Biochemist: How does a small protein grip a surface where greasy side chains lie among charges and exposed backbone? Covering the first pays, but covering the others costs unless their bonds to water are replaced. That is the problem at this site on a chalcone isomerase domain-containing protein from Verrucomicrobiota.

The target: MTFLPKVCRFALALALLAAAGPLSAAAQREEILELAPGRRVTIAIPPGLVVERAGDPAAPPELRLRDAAGTVSLDLAFLPDPEGRAATPRARRERLVELFEEHVSASVEQAMRFEELEPRRGAGTWCLFTDRALVGRAELPPNEYRLLAVGVKAWPGVMVVFRLFSQDAESPAHRAAWGLLRESVEERPVPLR

The starting minibinder, 63 residues long: MTREEKLALIERLVEKARRAREEAEARGERPRTRFAEFPDVFPYLLAEGDWELFDLYVEERRR

Predicted starting complex, target first:
């Protein structure tokens, strides 16, 4: 079986989460954002990320998460989408072009190559920019990033624009940020009374 | 709202976002990156609840 290293890597990540068991109270952190009356989004914050800001109550909700070492920064902007301008893969690609096409020229990719984010709930589309000036650097100082993943995660009535700044696609903090996007950031039904 | 009023509102919102960015920079809270900055005005455009402001902003950036 040629996949044993990947299975071991996956098992190691699960073991690390289990080893954080005494810190499970931190892993139970939830941010709850009310987008509109009766419309809430929950976000489970993994132990390696902290909320830097939770948004201004007088403005559309925005969330920023970072790791302590300054190797990852994730921005989420929560936007109303009653007309479904992010409902299809094509529509999400169009939104991303409108927002981020100017990054293409500074990137290694020199194009927007779209990927689907297959989240547990909703749908998402994203693309990666690698900073052309930082290729081949062995180390980066905190808060300086060679990678920028931009994307749209969406479900009926809501569009989430995300920017994931990262030094290293293989780091635990990078995987935690992607895990958050895939497994959390989801609307919760308001209980009927 | 006329097109001219929308453009004036966009200009005010751009300035508001610029001030907020400068305050965050003073606190050391902005990512350092060589990519062109994503306009921080985006949340303010949609706080007005009008995709027409967003569409007009995008149109003007492409001119």
């Amino acid at each position: 079986m040629t996949f044993l290293p990947k299975v071991c890597r996956f098992a190691l990540a699960l073991a690390l989460l289990a080893a954080a068991g005494p810190l499970s109270a931190a892993a139970q952190r939830e941010e709850i954002l009310e987008l509109a009356p009766g419309r809430r989004v929950t976000i489970a914050i993994p132990p390696g990320l902290v909320v830097e800001r939770a948004g201004d109550p007088a403005a559309p909700p925005e969330l920023r998460l970072r790791d302590a070492a300054g190797t990852v920064s994730l921005d989420l902007a929560f936007l109303p989408d009653p007309e479904g301008r992010a409902a299809t893969p094509r529509a999400r690609r169009e939104r991303l072009v409108e927002l981020f096409e100017e990054h293409v020229s500074a990137s290694v990719e020199q194009a927007m190559r779209f990927e689907e984010l297959e989240p547990r709930r909703g749908a998402g589309t994203w693309c990666l920019f690698t900073d052309r000036a930082l290729v081949g650097r062995a180390e980066l100082p905190p808060n300086e990033y060679r990678l920028l993943a931009v994307g749209v995660k969406a479900w009926p009535g809501v569009m989430v624009v995300f920017r994931l700044f990262s030094q290293d696609a293989e780091s635990p903090a990078h995987r935690a940020a992607w895990g958050l996007l895939r497994e959390s950031v989801e609307e919760r039904p308001v209980p009927l009374r | 709202m006329t097109r001219e009023e929308k453009l004036a509102l966009i200009e005010r919102l751009v300035e508001k976002a610029r001030r907020a960015r400068e305050e965050a920079e003073a606190r050391g809270e902005r990512p350092r990156t060589r990519f062109a900055e994503f306009p921080d005005v985006f949340p303010y455009l949609l706080a007005e609840g009008d995709w027409e402001l967003f569409d007009l902003y995008v149109e003007e950036r492409r001119r």

Structural biologist: Every structure and binding effect here is computed rather than measured. In the starting model, a binder loop runs along target N143 to Y145, while the binder's second and third helices cover the area around target L79, L99 and M159. Each candidate is made from the best design so far, the working design, and compared with it.

Biochemist: What happens with F38->Q in the binder's loop?

Structural biologist: It is predicted to improve binding and becomes the working design. F38 lies against target L99, F100 and R163, whereas glutamine finds no lasting partner. The binder shifts, its F42 leaves target L79, and its T33 gains hydrogen bonds to target D131 and the Y145 backbone. The benefit may come from this repositioning.

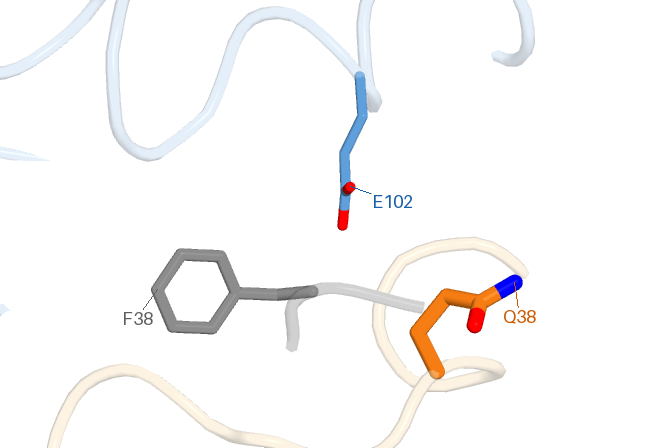
Binder swap F38->Q, with the old side chain gray, the new one orange and target E102 blue. Here and below, any dashes link polar atoms that lie close in one sampled model; only those that persist from model to model count as bonds in the text.

Biochemist: And L46->F, in the second helix?

Structural biologist: That candidate underperforms in silico, so leucine stays. The ring keeps leucine's contact with target L79 and also reaches A77, while binder R34 loses touch with target A133. These contacts don't clearly explain the decline.

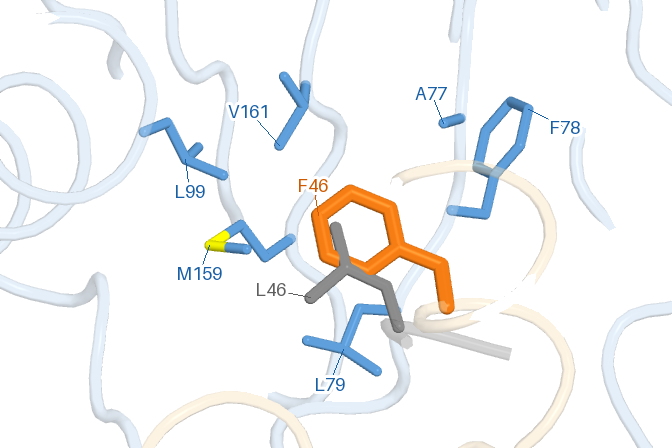
Binder swap L46->F beside target A77, F78, L79 and V161.

Biochemist: What about A36->I/F42->S/F54->L?

Structural biologist: It underperforms badly in silico, with no reliable placement on the target. In the working design, binder F42 and F54 both rest on target L99, and binder A36 grazes target F165. Uncovering L99 is a plausible cause, but the swaps can't be judged separately.

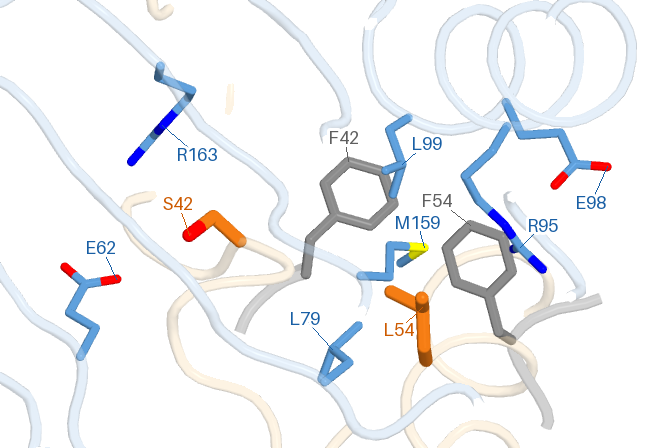
Binder swaps F54->L/F42->S near target E98, L99 and R163.

Biochemist: How does P43->V fare?

Structural biologist: It is predicted to impair binding sharply. Valine keeps proline's contact with target P60 and adds A77, yet binder T33 and R34 lose their hydrogen bonds to target D131, and T33 also releases the target's Y145 backbone. Proline's rigidity in the second helix may help position the preceding loop.

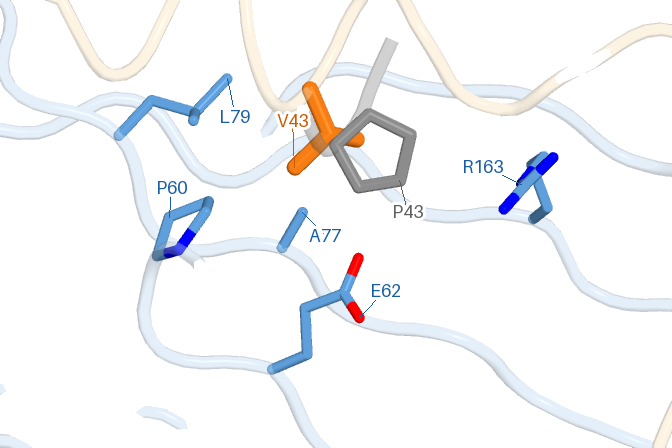
Binder swap P43->V with target P60, E62 and A77.

Biochemist: What comes of E29->D/R32->M/A36->G, all in the loop?

Structural biologist: Predicted binding is severely impaired, and no convincing complex emerges. Beforehand, binder R32 pairs backbone to backbone with target N143 and Y145, and the backbone of binder E29 bonds to target R66. Such bonds could survive a side-chain swap, so lost charge or glycine's flexibility may matter instead.

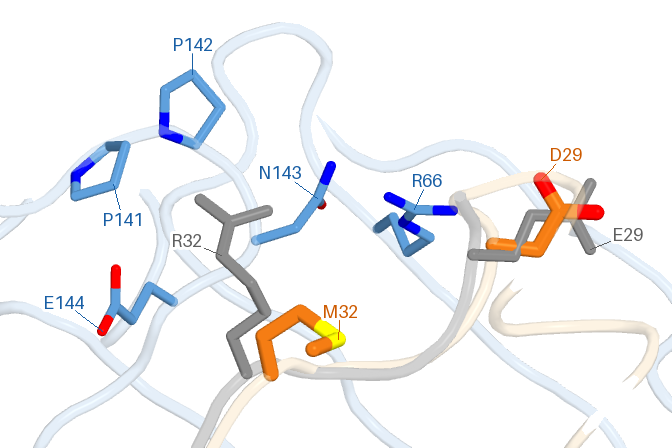
Binder swaps R32->M/E29->D near target R66, N143 and E144.

Biochemist: In the third helix, what does W51->D do?

Structural biologist: It underperforms by a wide margin in silico, leaving the binder's position uncertain. Tryptophan lies against target R85, R95 and M159. Aspartate might seem suited to the arginines, but their flat ends and hydrocarbon stems also suit a broad ring, which a small charge apparently can't replace.

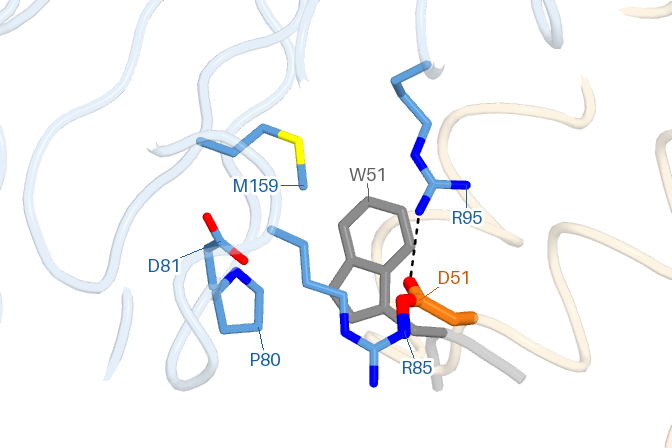
Binder swap W51->D among target R85, R95 and M159.

Biochemist: And A36->M/P43->A/A47->I?

Structural biologist: The combination is predicted to impair binding greatly, and it yields no trustworthy pose. Binder P43 sits against target P60, while binder A36 and A47 only brush target F165 and P60, respectively. Light contact needn't mean spare room, though losing proline could equally be responsible.

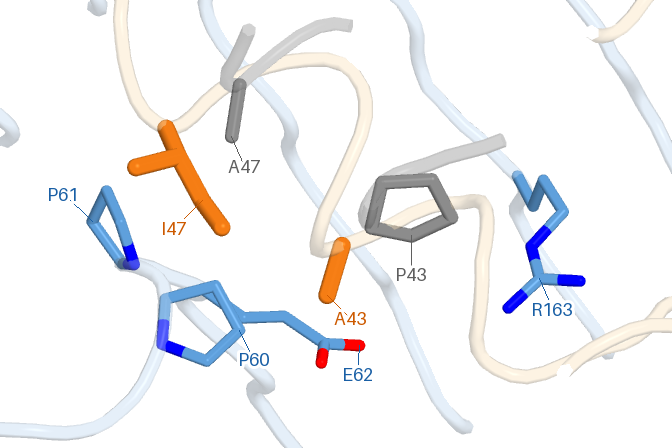
Binder swaps A47->I/P43->A beside target P60, P61 and E62.

Biochemist: What if the swap is F42->D?

Structural biologist: That underperforms heavily in silico. Aspartate trades packing against target L99 for a salt bridge with target R163, the pose moves, and binder D55 pairs with target R95. Presumably the new charge pairs don't repay the lost nonpolar contact and the cost of stripping water from a carboxylate.

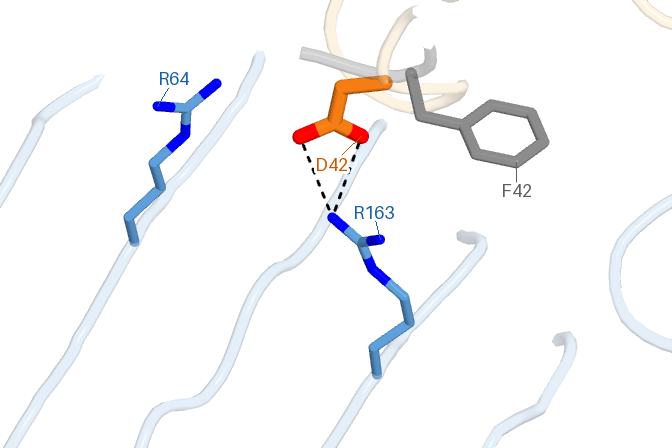
Binder swap F42->D with target R64 and R163.

Biochemist: How about E29->R/D40->G/Y44->F?

Structural biologist: It is predicted to impair binding markedly, with no dependable bound arrangement. Glycine removes the acid that pairs with target R163, a reasonable suspect. However, binder Y44 touches target A59 and P60, and the charge reverses at binder position 29, near target R66, so the cause remains open.

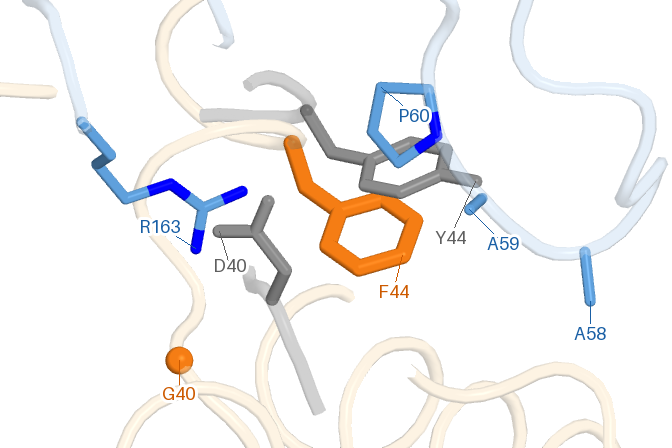
Binder swaps Y44->F/D40->G near target A59, P60 and R163.

Biochemist: What does F35->R do in the loop?

Structural biologist: In silico, it underperforms substantially. Phenylalanine nestles among target H103, A106, S107, F129, T130, D131 and L148. Arginine instead hydrogen-bonds to target S105 and the E102 backbone, and the displaced binder loses backbone bonds to target N143. That pocket seems to favor an uncharged ring.

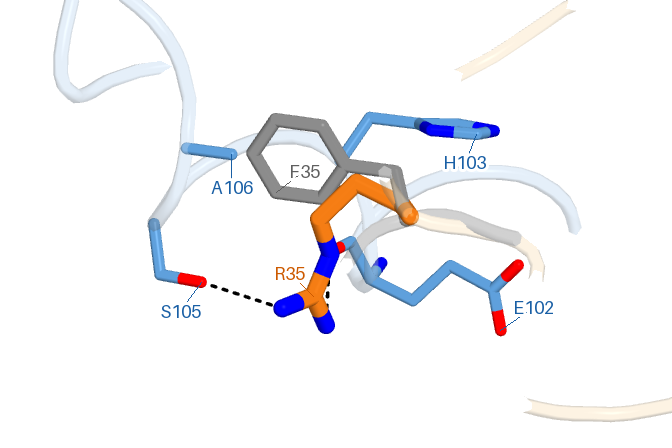
Binder swap F35->R with target E102, H103, S105 and A106.

Biochemist: And K16->T/W51->Q/R61->Y?

Structural biologist: These swaps are predicted to impair binding strongly, and the binder can't be placed with confidence. They remove binder W51's ring and binder R61's salt bridge to target E102, whereas binder K16 only skims target A58. Losing tryptophan would fit the W51->D result, but it isn't isolated here.

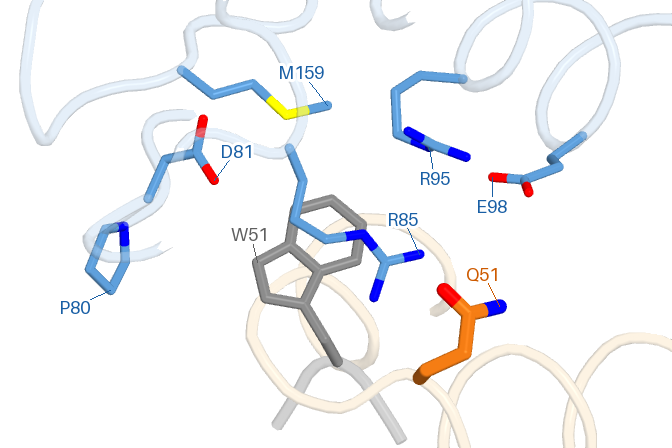
Binder swap W51->Q near target R85, R95 and M159.

Biochemist: What follows from T33->V?

Structural biologist: It underperforms greatly in silico. Valine is about threonine's size and still touches target F165, but lacks the hydroxyl for bonding to target D131 and the Y145 backbone. The pose changes, and binder R30 and R32 lose backbone bonds to target N143. The hydroxyl probably helps keep the loop aligned.

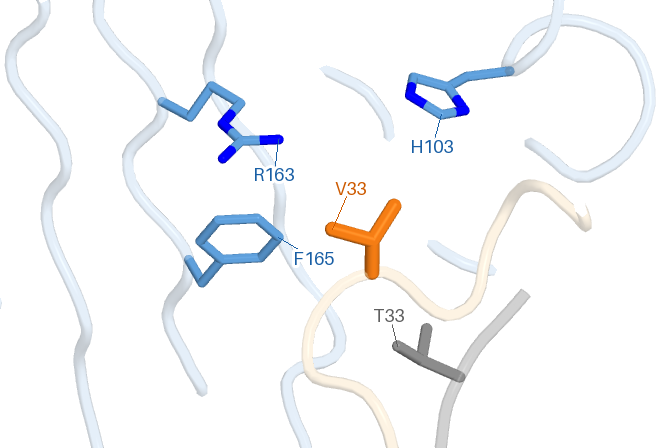
Binder swap T33->V with target H103, R163 and F165.

Biochemist: How does G28->E/R30->H/F42->I fare?

Structural biologist: It outperforms the working design by a wide margin in silico, and all three swaps carry forward. Isoleucine keeps the contact with target L99 and adds F100 and R163, the patch binder F38 covers in the starting design. Binder E28 makes a backbone hydrogen bond to target N143, which glycine hardly reaches, and H30 retains arginine's backbone bond there. A branched side chain may fit the patch better, but the credit belongs to the set.

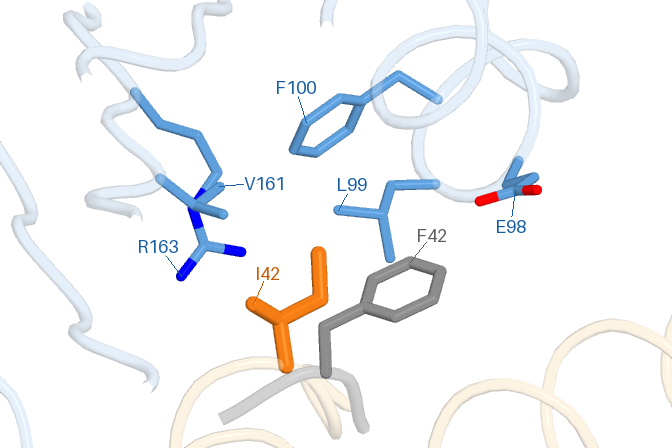
Binder swap F42->I beside target L99, F100 and R163.

Biochemist: From that working design, what about W51->I?

Structural biologist: Binding is predicted to be badly impaired, with no credible pose. Here tryptophan touches target L79, D81, R85, R95 and M159 and hydrogen-bonds to the target's P80 backbone. Being nonpolar appears insufficient, since isoleucine has neither the ring's reach nor its NH donor.

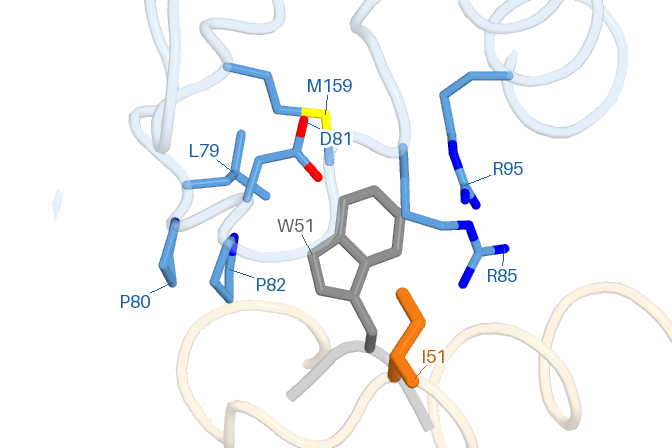
Binder swap W51->I among target L79, P80, R85, R95 and M159.

Biochemist: And P43->A by itself?

Structural biologist: It underperforms sharply in silico. Proline spans target P60, P61 and E62, while alanine touches only P60, and binder R32 loses its salt bridge to target E144. As with valine, contacts change well away from the swap, suggesting that proline contributes geometry as well as surface.

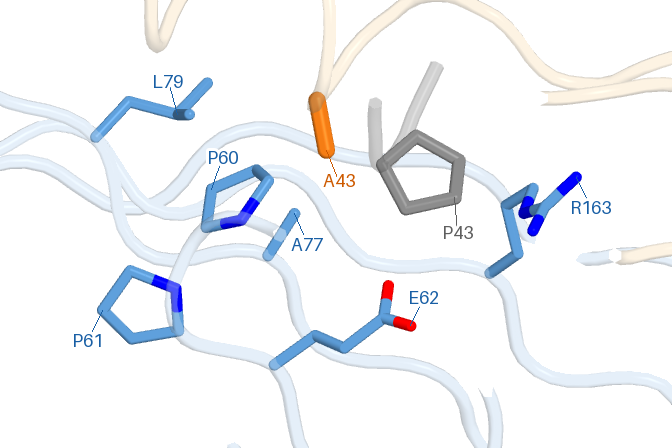
Binder swap P43->A with target P60, P61 and E62.

Biochemist: What happens with E28->N/T33->V/F35->Y?

Structural biologist: This candidate is predicted to impair binding severely, so the working design stands. Binder N28 and V33 have no persistent partners, forfeiting hydrogen bonds to target N143, D131 and Y145. Tyrosine bonds to the target's D131 backbone but loses phenylalanine's contacts with target S107, F129 and T130. Since T33->V fares poorly alone, tyrosine's own effect is unclear.

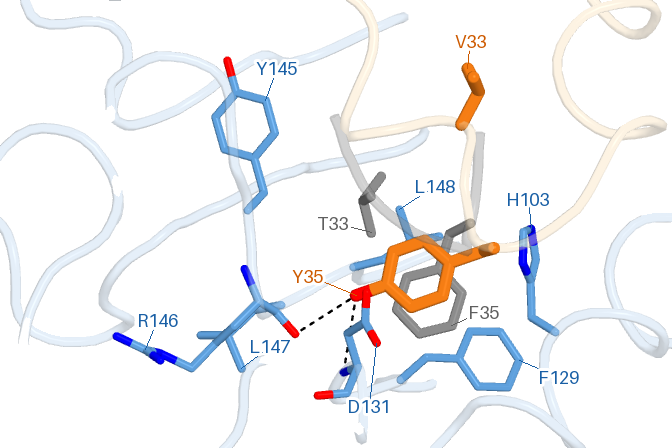
Binder swaps F35->Y/T33->V near target H103, D131, Y145 and L148.

Biochemist: Which design comes out best overall?

Structural biologist: The one carrying G28->E/R30->H/F38->Q/F42->I. It far outperforms the start in silico, and its interface is predicted with confidence.

Its sequence: MTREEKLALIERLVEKARRAREEAEAREEHPRTRFAEQPDVIPYLLAEGDWELFDLYVEERRR

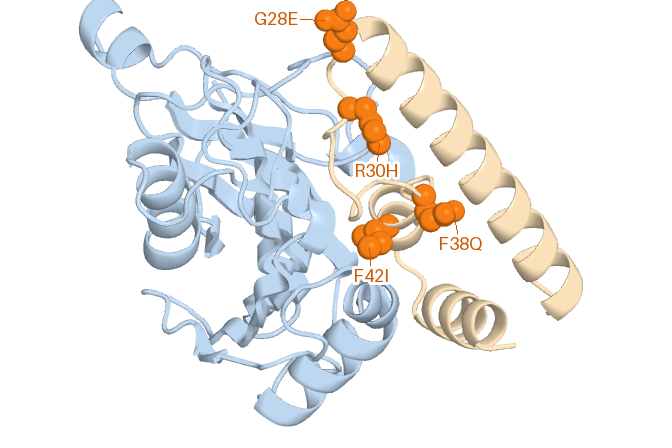
The whole final complex, with the target pale blue, the binder pale orange and side chains that differ from the start as orange spheres.

Biochemist: So what does this target want from a binder?

Structural biologist: The predictions favor a loop that pairs its backbone with target N143 and Y145, offers a hydroxyl at binder position 33 to target D131, and sets phenylalanine at binder position 35 among target H103, F129 and L148. On the binder's helices, they favor a nonpolar residue at 42 against target L99, proline at 43 against target P60 to E62, leucine over phenylalanine at 46, and tryptophan at 51 against target R85, R95 and M159. Glutamine is preferred to phenylalanine at binder position 38, while isoleucine at 42 is supported only together with E28 and H30.

Binder D40, D55 and R61 form modelled salt bridges with target R163, R85 and E102, respectively, though none is tested alone. The predictions argue against putting charges in place of the packing residues at binder positions 35, 42 and 51, and against trading threonine's hydroxyl, proline's ring or tryptophan's breadth for a simple aliphatic side chain.